# Side-chain swaps in a minibinder against an immunity 22 family protein

The binder covered a β-strand of its target, an immunity 22 family protein from Flavobacterium, together with neighbouring aromatic residues and the C-terminal tail. All structures and binding effects were computed, not measured.

Target sequence: MGKYDGPYFETDNNVVSIWLAKTEYKKIPEDYWVENYEGEDDEAWNQFSNDFGFGSYNTDLVESFYDNTNFSKISTNNLLKFLSFSKSFIDAAKEKAEKLLIKESSYAYLIYNFEYDPLTTGITENNLFTFLGAFKFDKNSDSVEYFFNV

Starting binder, 64 residues: MTERQREVVEAVEAFQREMAEDYGIGVSFQLTFDDDDRLTRYLAKIPGPSSAAKIVDEFMEELL

Predicted complex (target, then binder):
């Protein structure tokens, strides 16, 4: 087991990396996100980071959004508009989703201040997620649409 | 809002307070009720570690 020697995608720039699920939320394995504390500090953190070719990342900078139903997918626009700071990136993210033909998804996974680069890793997707893109965001902006707590 | 819906909303609001107080995690929900005022669907937005999603799912499943 060797030391992880890159690539590194953490950044001080206000860039958010976004992945969209290809499957229903419940098909994501329960242990997909379990952290590998027994590995060395520079090894893959969880199955997700292993699948996308990077090591540890700051989970405090993660935001996730999902629909609990087995059969529902949400239009990509509806997934994206509720995300924090989405006013500052929604147009770019929607354009990328249109180019990738991603019309709907059940789960968005975001890492803030993280600029994933699939040209470096060679990995744009696995069987569970597609990398949508890395987008500049404005931490002073708001969501396009707020949740109402009923 | 019906009494059944209010009971669910109050439970969710109490859970949101616990997540903020115990874990520092501000979870957000959008709730959907059917014609019989039963909770049938929720959308969840969760900042922070993915292990928080398990806690959220366990709580919300009791309300479905």
């Amino acid at each position: 087991m060797g030391k992880y020697d890159g690539p590194y995608f953490e950044t001080d720039n206000n860039v958010v990396s976004i992945w969209l699920a290809k499957t229903e939320y419940k098909k994501i394995p329960e242990d997909y996100w379990v952290e590998n504390y027994e590995g060395e500090d520079d090894e893959a953190w969880n199955q997700f980071s292993n699948d996308f070719g990077f090591g540890s990342y700051n989970t405090d900078l993660v935001e996730s959004f999902y629909d609990n139903t087995n059969f529902s997918k949400i239009s990509t626009n509806n997934l994206l508009k509720f995300l924090s700071f989405s006013k500052s990136f929604i147009d770019a993210a929607k354009e990328k989703a249109e180019k990738l033909l991603i019309k709907e998804s059940s789960y968005a996974y975001l890492i803030y201040n993280f600029e994933y680069d699939p040209l470096t890793t060679g990995i744009t997707e696995n069987n569970l997620f597609t990398f949508l893109g890395a987008f500049k965001f404005d931490k002073n902006s708001d969501s396009v649409e707020y949740f109402f707590n009923v | 809002m019906t009494e059944r819906q209010r009971e669910v909303v109050e439970a969710v609001e109490a859970f949101q307070r616990e997540m903020a107080e115990d874990y520092g995690i501000g979870v957000s929900f959008q709730l959907t009720f059917d014609d019989d005022d039963r909770l049938t669907r929720y959308l969840a937005k969760i900042p922070g570690p993915s292990s928080a999603a398990k806690i959220v799912d366990e709580f919300m499943e009791e309300l479905l």

The binder's second strand paired with the target strand running from Val62 to Asp67. Its first helix and first strand faced the tail, and its second helix lay against target Tyr25, Trp33 and Tyr66. Each candidate was made from, and compared with, the best design so far, called the reference.

## F29H, L43F and I46R

Binder Phe29, in the first strand, grazed the target's tail. In the second strand, Leu43 rested on target Phe65 and Asp67, while Ile46 paired with Ser64 and leaned on Tyr66. Together, these swaps were predicted to weaken binding greatly. No reliable complex emerged; added bulk or charge may have disturbed the strand pairing, but no single swap could be blamed.

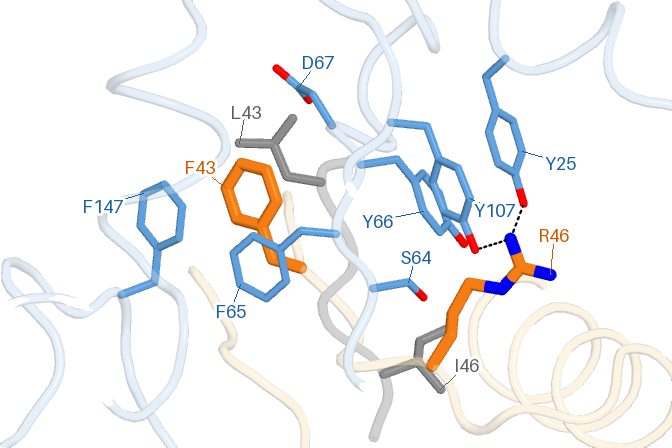
I46R and L43F near target Phe65 and Tyr66, with old side chains gray, new ones orange and target residues blue. These views use one predicted model apiece and draw its polar contacts as dashes; the text goes by what most predictions agree on, which may be fewer bonds.

## P47I

Binder Pro47, ending the second strand, brushed target Val62 and Glu63. Modeling suggested that, upon P47I, the binder lost much of its affinity. Its position became uncertain, leaving no contacts to explain why.

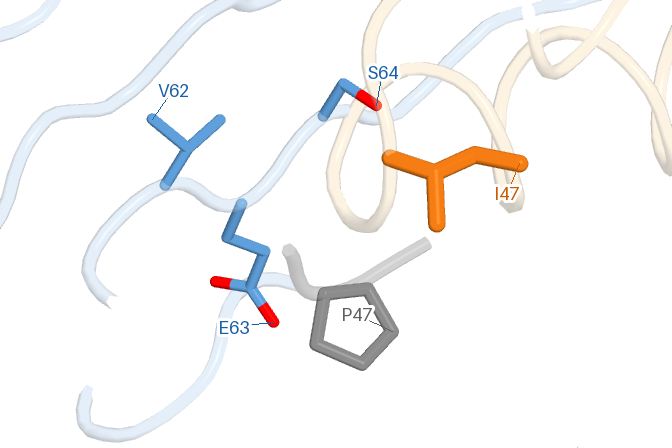
P47I, overlaid on the reference pose, near target Val62, Glu63 and Ser64.

## F29Y

Binder Phe29 lay in light contact with target Phe147, Phe148 and Asn149. Introducing F29Y gave looser predicted binding. The binder could not be placed reliably, and the added hydroxyl may have been unwelcome in a nonpolar setting.

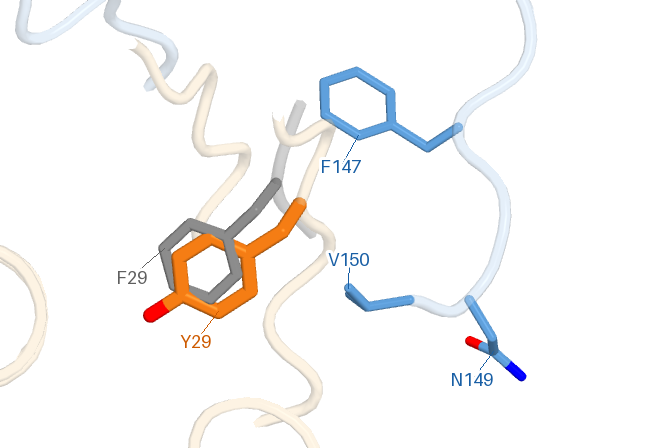
F29Y beside target Phe147, Asn149 and Val150.

## L64G

The binder's last residue, Leu64, only skimmed target Asn68. With L64G swapped in, the candidate was a weaker binder in the model. No dependable pose resulted; the side chain may have helped anchor the binder's own end.

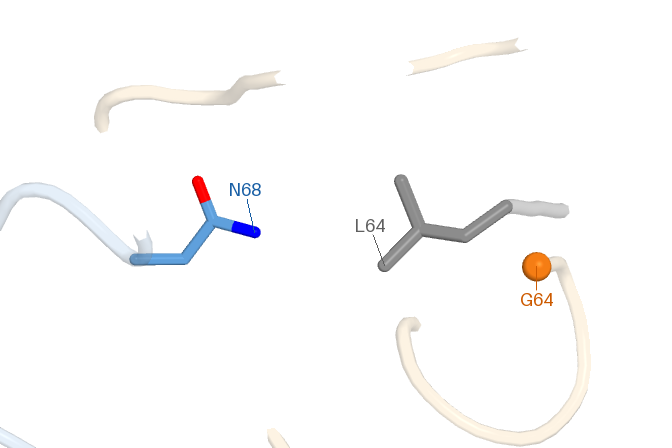
L64G near target Asn68.

## Y42F

Binder Tyr42, in the second strand, lay against target Asn68 and shared backbone hydrogen bonds with it. Y42F was predicted to weaken binding sharply. The pose became uncertain although only a hydroxyl had been removed, suggesting a role for that group.

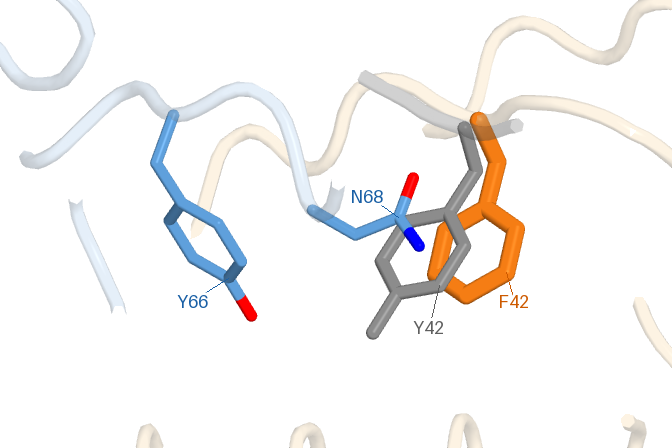
Y42F, overlaid on the reference pose, near target Tyr66 and Asn68.

## Y42N and K45Y

Binder Tyr42 held target Asn68, while Lys45 stretched across target Glu63, Phe65 and Phe147 and hydrogen-bonded to the Phe82 backbone. Modeling suggested a large loss of affinity upon this pair of swaps. No trustworthy complex remained. Asparagine lacks tyrosine's ring and tyrosine lacks lysine's flexibility and charge, so either swap could have been responsible.

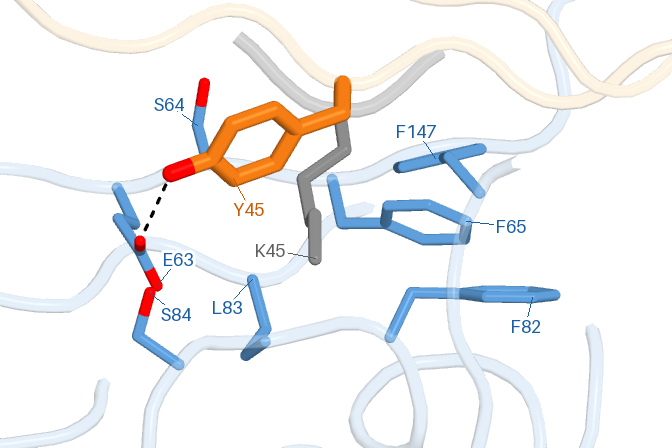
K45Y among target Glu63, Phe65, Phe82 and Phe147.

## E13R and S50G

Binder Glu13, in the first helix, had no persistent target contact; Ser50, opening the second helix, rested on target Trp33. Introducing both swaps gave much tighter predicted binding, and this candidate became the reference.

Arg13 likewise found no steady partner, and Gly50 only brushed target Trp33 and Tyr109. Elsewhere, binder Lys54 formed a salt bridge with target Glu30, and Lys45 reached target Leu83. Glycine may have let the helix settle, or arginine may have suited the acidic target; their contributions were not separated.

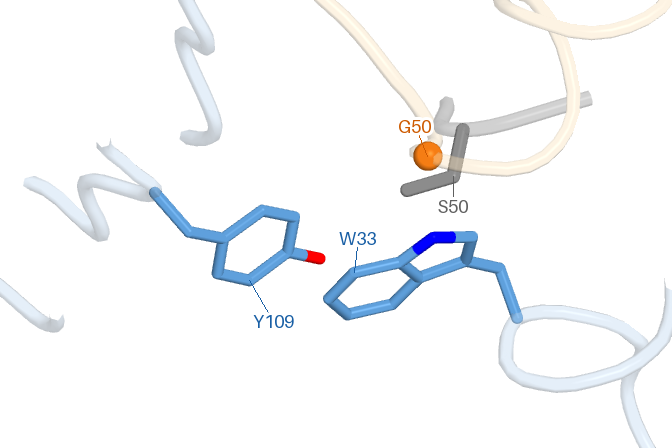
S50G beside target Trp33 and Tyr109.

## F29K

Binder Phe29 now grazed target Phe147 and Asn149. With F29K swapped in, the modelled binder was far weaker. It had no reliable pose, consistent with a position that disfavored polar groups.

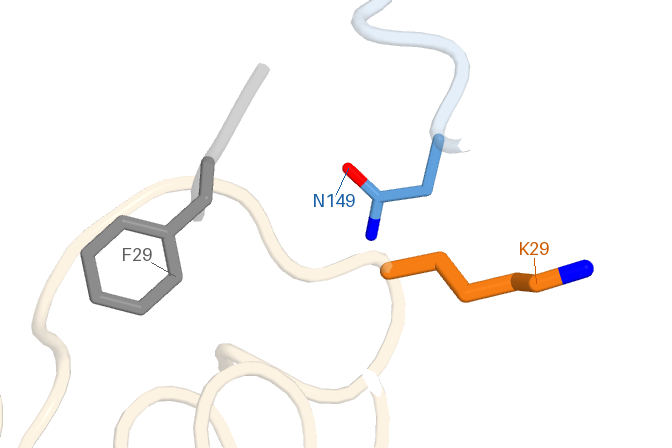
F29K, overlaid on the reference pose, near target Asn149.

## F29Q and Q30K

Binder Phe29 skimmed the tail, and its neighbour Gln30 lay on target Phe147. Swapping both was predicted to weaken binding greatly. The complex was left uncertain; polarity at 29, charge at 30 or both may have been at fault.

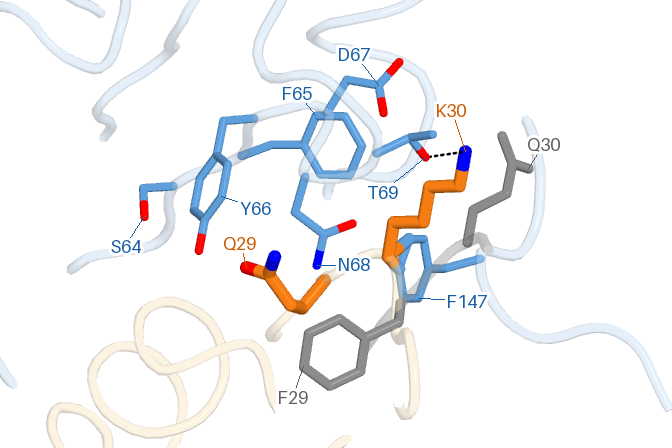
Q30K and F29Q, with target Phe147 and the stretch from Ser64 to Thr69.

## F29L

Binder Phe29 still made only glancing contact with target Phe147 and Asn149. Modeling suggested that, upon F29L, the binder gained affinity, and the swap was kept.

Leu29 made backbone hydrogen bonds with target Asn149 and Val150. Binder Gln16 bonded to Asn149, Ser28 lay against that residue, and Gln30 bonded to the target Phe148 backbone, although Lys45 left target Glu63. A smaller but still hydrophobic side chain probably let the tail lie closer along the first strand.

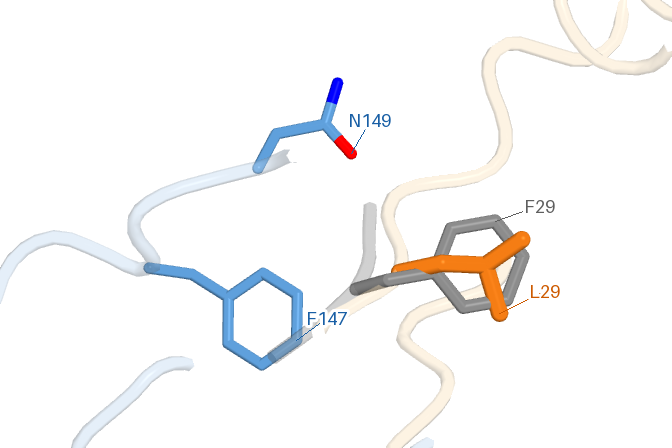
F29L beside target Phe147 and Asn149.

## L29R, R41K and L43A

Binder Leu29 held the tail, Arg41 formed a salt bridge with target Asp67 and touched Thr69, and Leu43 covered target Phe65, Asp67 and Phe147. Introducing all three swaps gave much looser predicted binding. No credible pose remained. Charge at 29, shorter reach at 41 and lost hydrophobic bulk at 43 were all plausible causes.

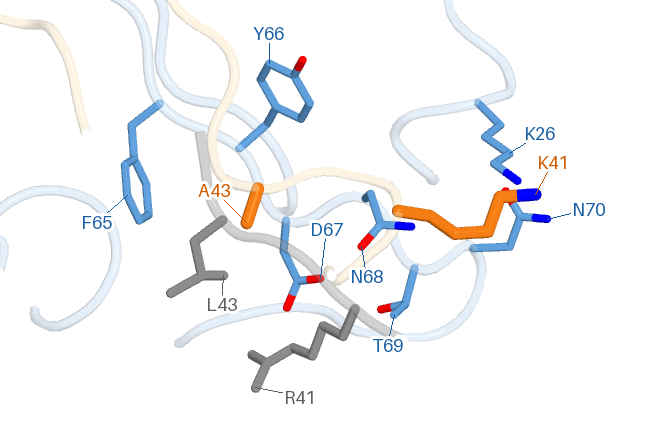
R41K and L43A, overlaid on the reference pose, near target Phe65, Asp67 and Thr69.

## P47I and A53V

Binder Pro47 brushed target Val62 and Glu63, while Ala53, in the second helix, sat on target Tyr66. With both swaps, the candidate was a far weaker binder in the model. Its placement was uncertain, so the contacts offered no explanation.

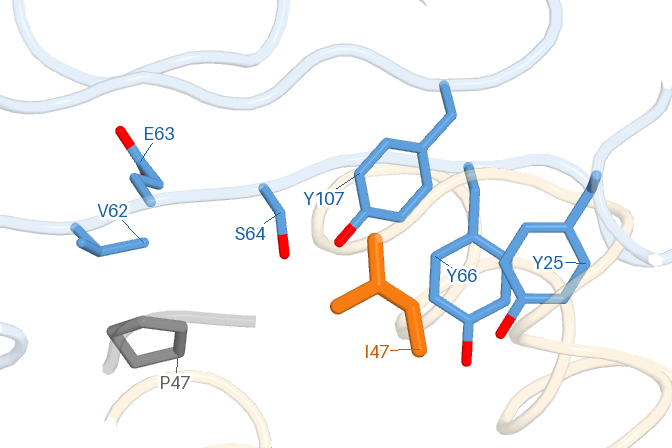
P47I, overlaid on the reference pose, with target Val62, Glu63 and Tyr66.

## T40V, A53V and L64M

Binder Thr40, in the second strand, grazed target Thr69; Ala53 sat on target Tyr66; and Leu64 skimmed target Asn68. These swaps were predicted to strengthen binding, and all three were carried forward.

Val53 reached target Tyr107 as well as Tyr66, whereas Val40 and Met64 only brushed Asn68. Binder Tyr42 gained contact and a hydrogen bond with Tyr66, and Leu43 reached target Phe82. Binder Lys45 lost its packing against target Phe82 and Leu83, and Ile46 lost a hydrogen bond to target Ser64. Valine may have filled space between the target tyrosines, but it was not tested alone and had also appeared in the preceding, weaker candidate.

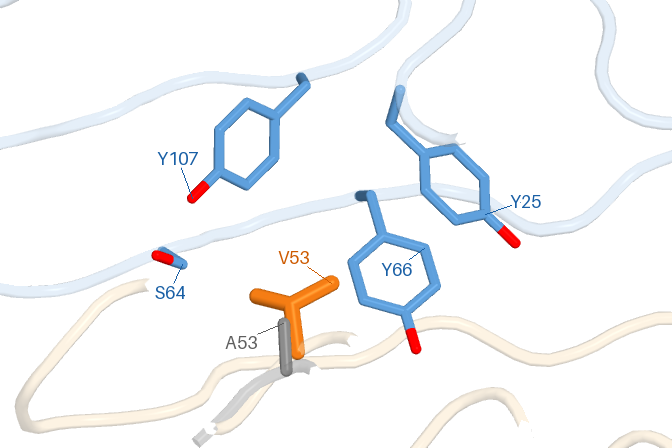
A53V among target Tyr25, Tyr66 and Tyr107.

## K54L

Binder Lys54, in the second helix, lay against target Glu30 and formed a salt bridge with it. Modeling suggested that, upon K54L, the binder lost much of its affinity. No reliable pose was found, probably because leucine could not pair with the carboxylate.

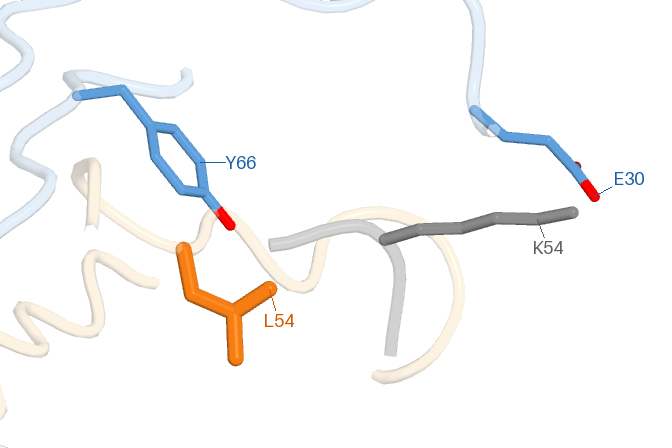
K54L, overlaid on the reference pose, near target Glu30 and Tyr66.

## Q16V and Q30L

Binder Gln16, in the first helix, hydrogen-bonded to target Asn149; Gln30 touched target Phe147 and Phe148 and bonded to the latter's backbone. Introducing both swaps gave much looser predicted binding.

Val16 had no steady contact, and Leu30 kept only Phe147. Binder Ser28 also left Asn149, and Leu29 lost its backbone pairing with target Val150. The amides had apparently pinned the tail in a way these hydrocarbon side chains could not.

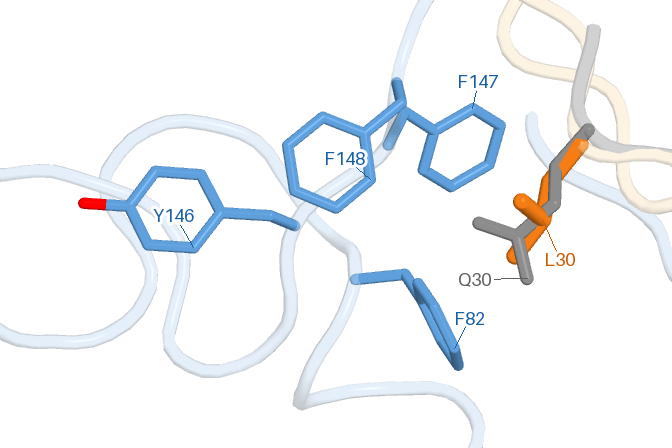
Q30L beside target Phe82, Tyr146, Phe147 and Phe148.

## P47I

Binder Pro47 still brushed target Val62 and Glu63, in a reference now carrying Val40, Val53 and Met64. With P47I swapped in, the candidate was a stronger binder in the model and became the reference.

Ile47 lay against Glu63. Binder Asp57 regained its contact and hydrogen bond with target Tyr66 as Tyr42 gave up its own, and a salt bridge from binder Glu61 to target Lys26 was lost. Isoleucine suits strands, but since it had twice accompanied large predicted losses, its benefit evidently depended on the surrounding sequence, for reasons the contacts did not reveal.

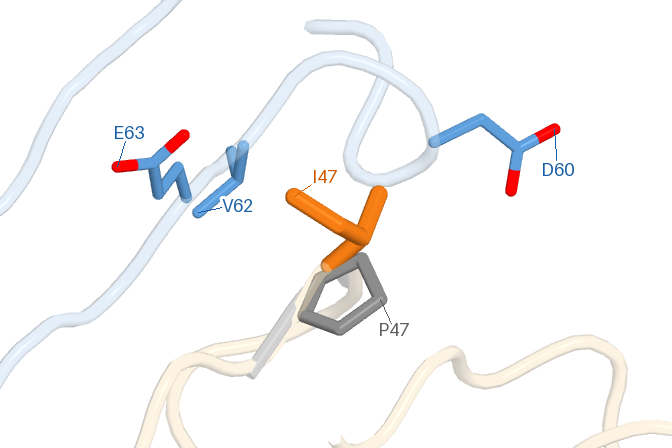
P47I beside target Asp60, Val62 and Glu63.

## Y42L

Binder Tyr42 again engaged only target Asn68, through packing and backbone hydrogen bonds. Y42L was predicted to weaken binding greatly.

Leu42 kept the backbone pairing but lost the other Asn68 contacts, and binder Gln30 lost its bond to target Phe148. New contacts from binder Ser28, Lys45 and Ser51 to target Asn149, Glu63 and Trp33, respectively, did not compensate. Taken with Y42F, this suggested that the position needed the whole phenol group.

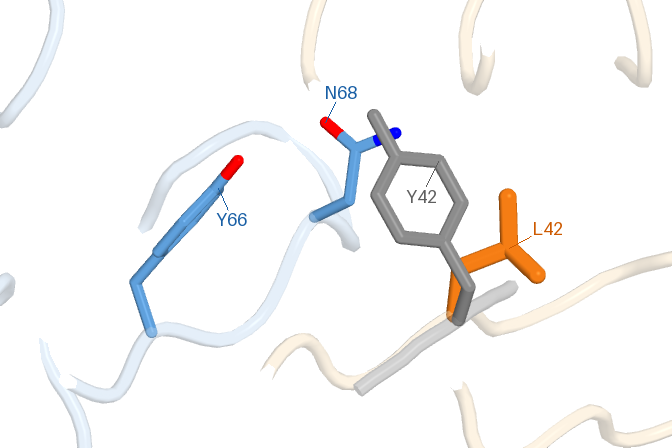
Y42L near target Tyr66 and Asn68.

## The final design

The best design combined E13R, F29L, T40V, P47I, S50G, A53V and L64M. Its interface was modelled with confidence, and its predicted binding was far stronger than that of the starting binder.

Final sequence: MTERQREVVEAVRAFQREMAEDYGIGVSLQLTFDDDDRLVRYLAKIIGPGSAVKIVDEFMEELM

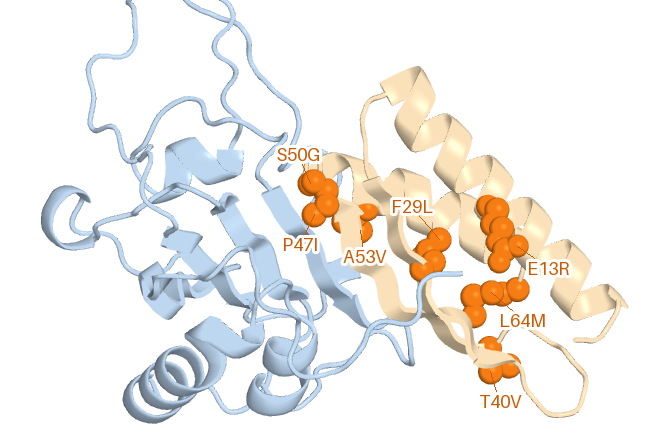
The final complex, with the target pale blue, the binder pale orange and side chains that differ from the start as orange spheres.

## What the predictions favored

The interface centred on backbone pairing of binder residues 42, 44, 46 and 48 with target Asn68, Tyr66, Ser64 and Val62. The predictions favored keeping tyrosine at 42. Binder Arg41 paired with target Asp67, Leu43 covered the target phenylalanines, and Lys45 reached the target Phe82 backbone and Ser84; these residues and Ile46 were changed only in combinations, all unfavorable.

At the tail, the predictions favored leucine at binder position 29 and hydrogen-bonding glutamines at 16 and 30, with binder Val9, Val12, Arg13 and Leu31 surrounding target Val150. On the second helix, they favored a positive charge at 54 for target Glu30, while Val53 and Asp57 engaged the target tyrosines. Gly50 and Val53 helped only as parts of combinations, and Ile47 only in the latest background.

The predictions argued against polar or charged residues at 29, phenylalanine or leucine at 42, glycine at 64, and hydrophobic replacements for the polar groups that held the target's Glu30 and tail.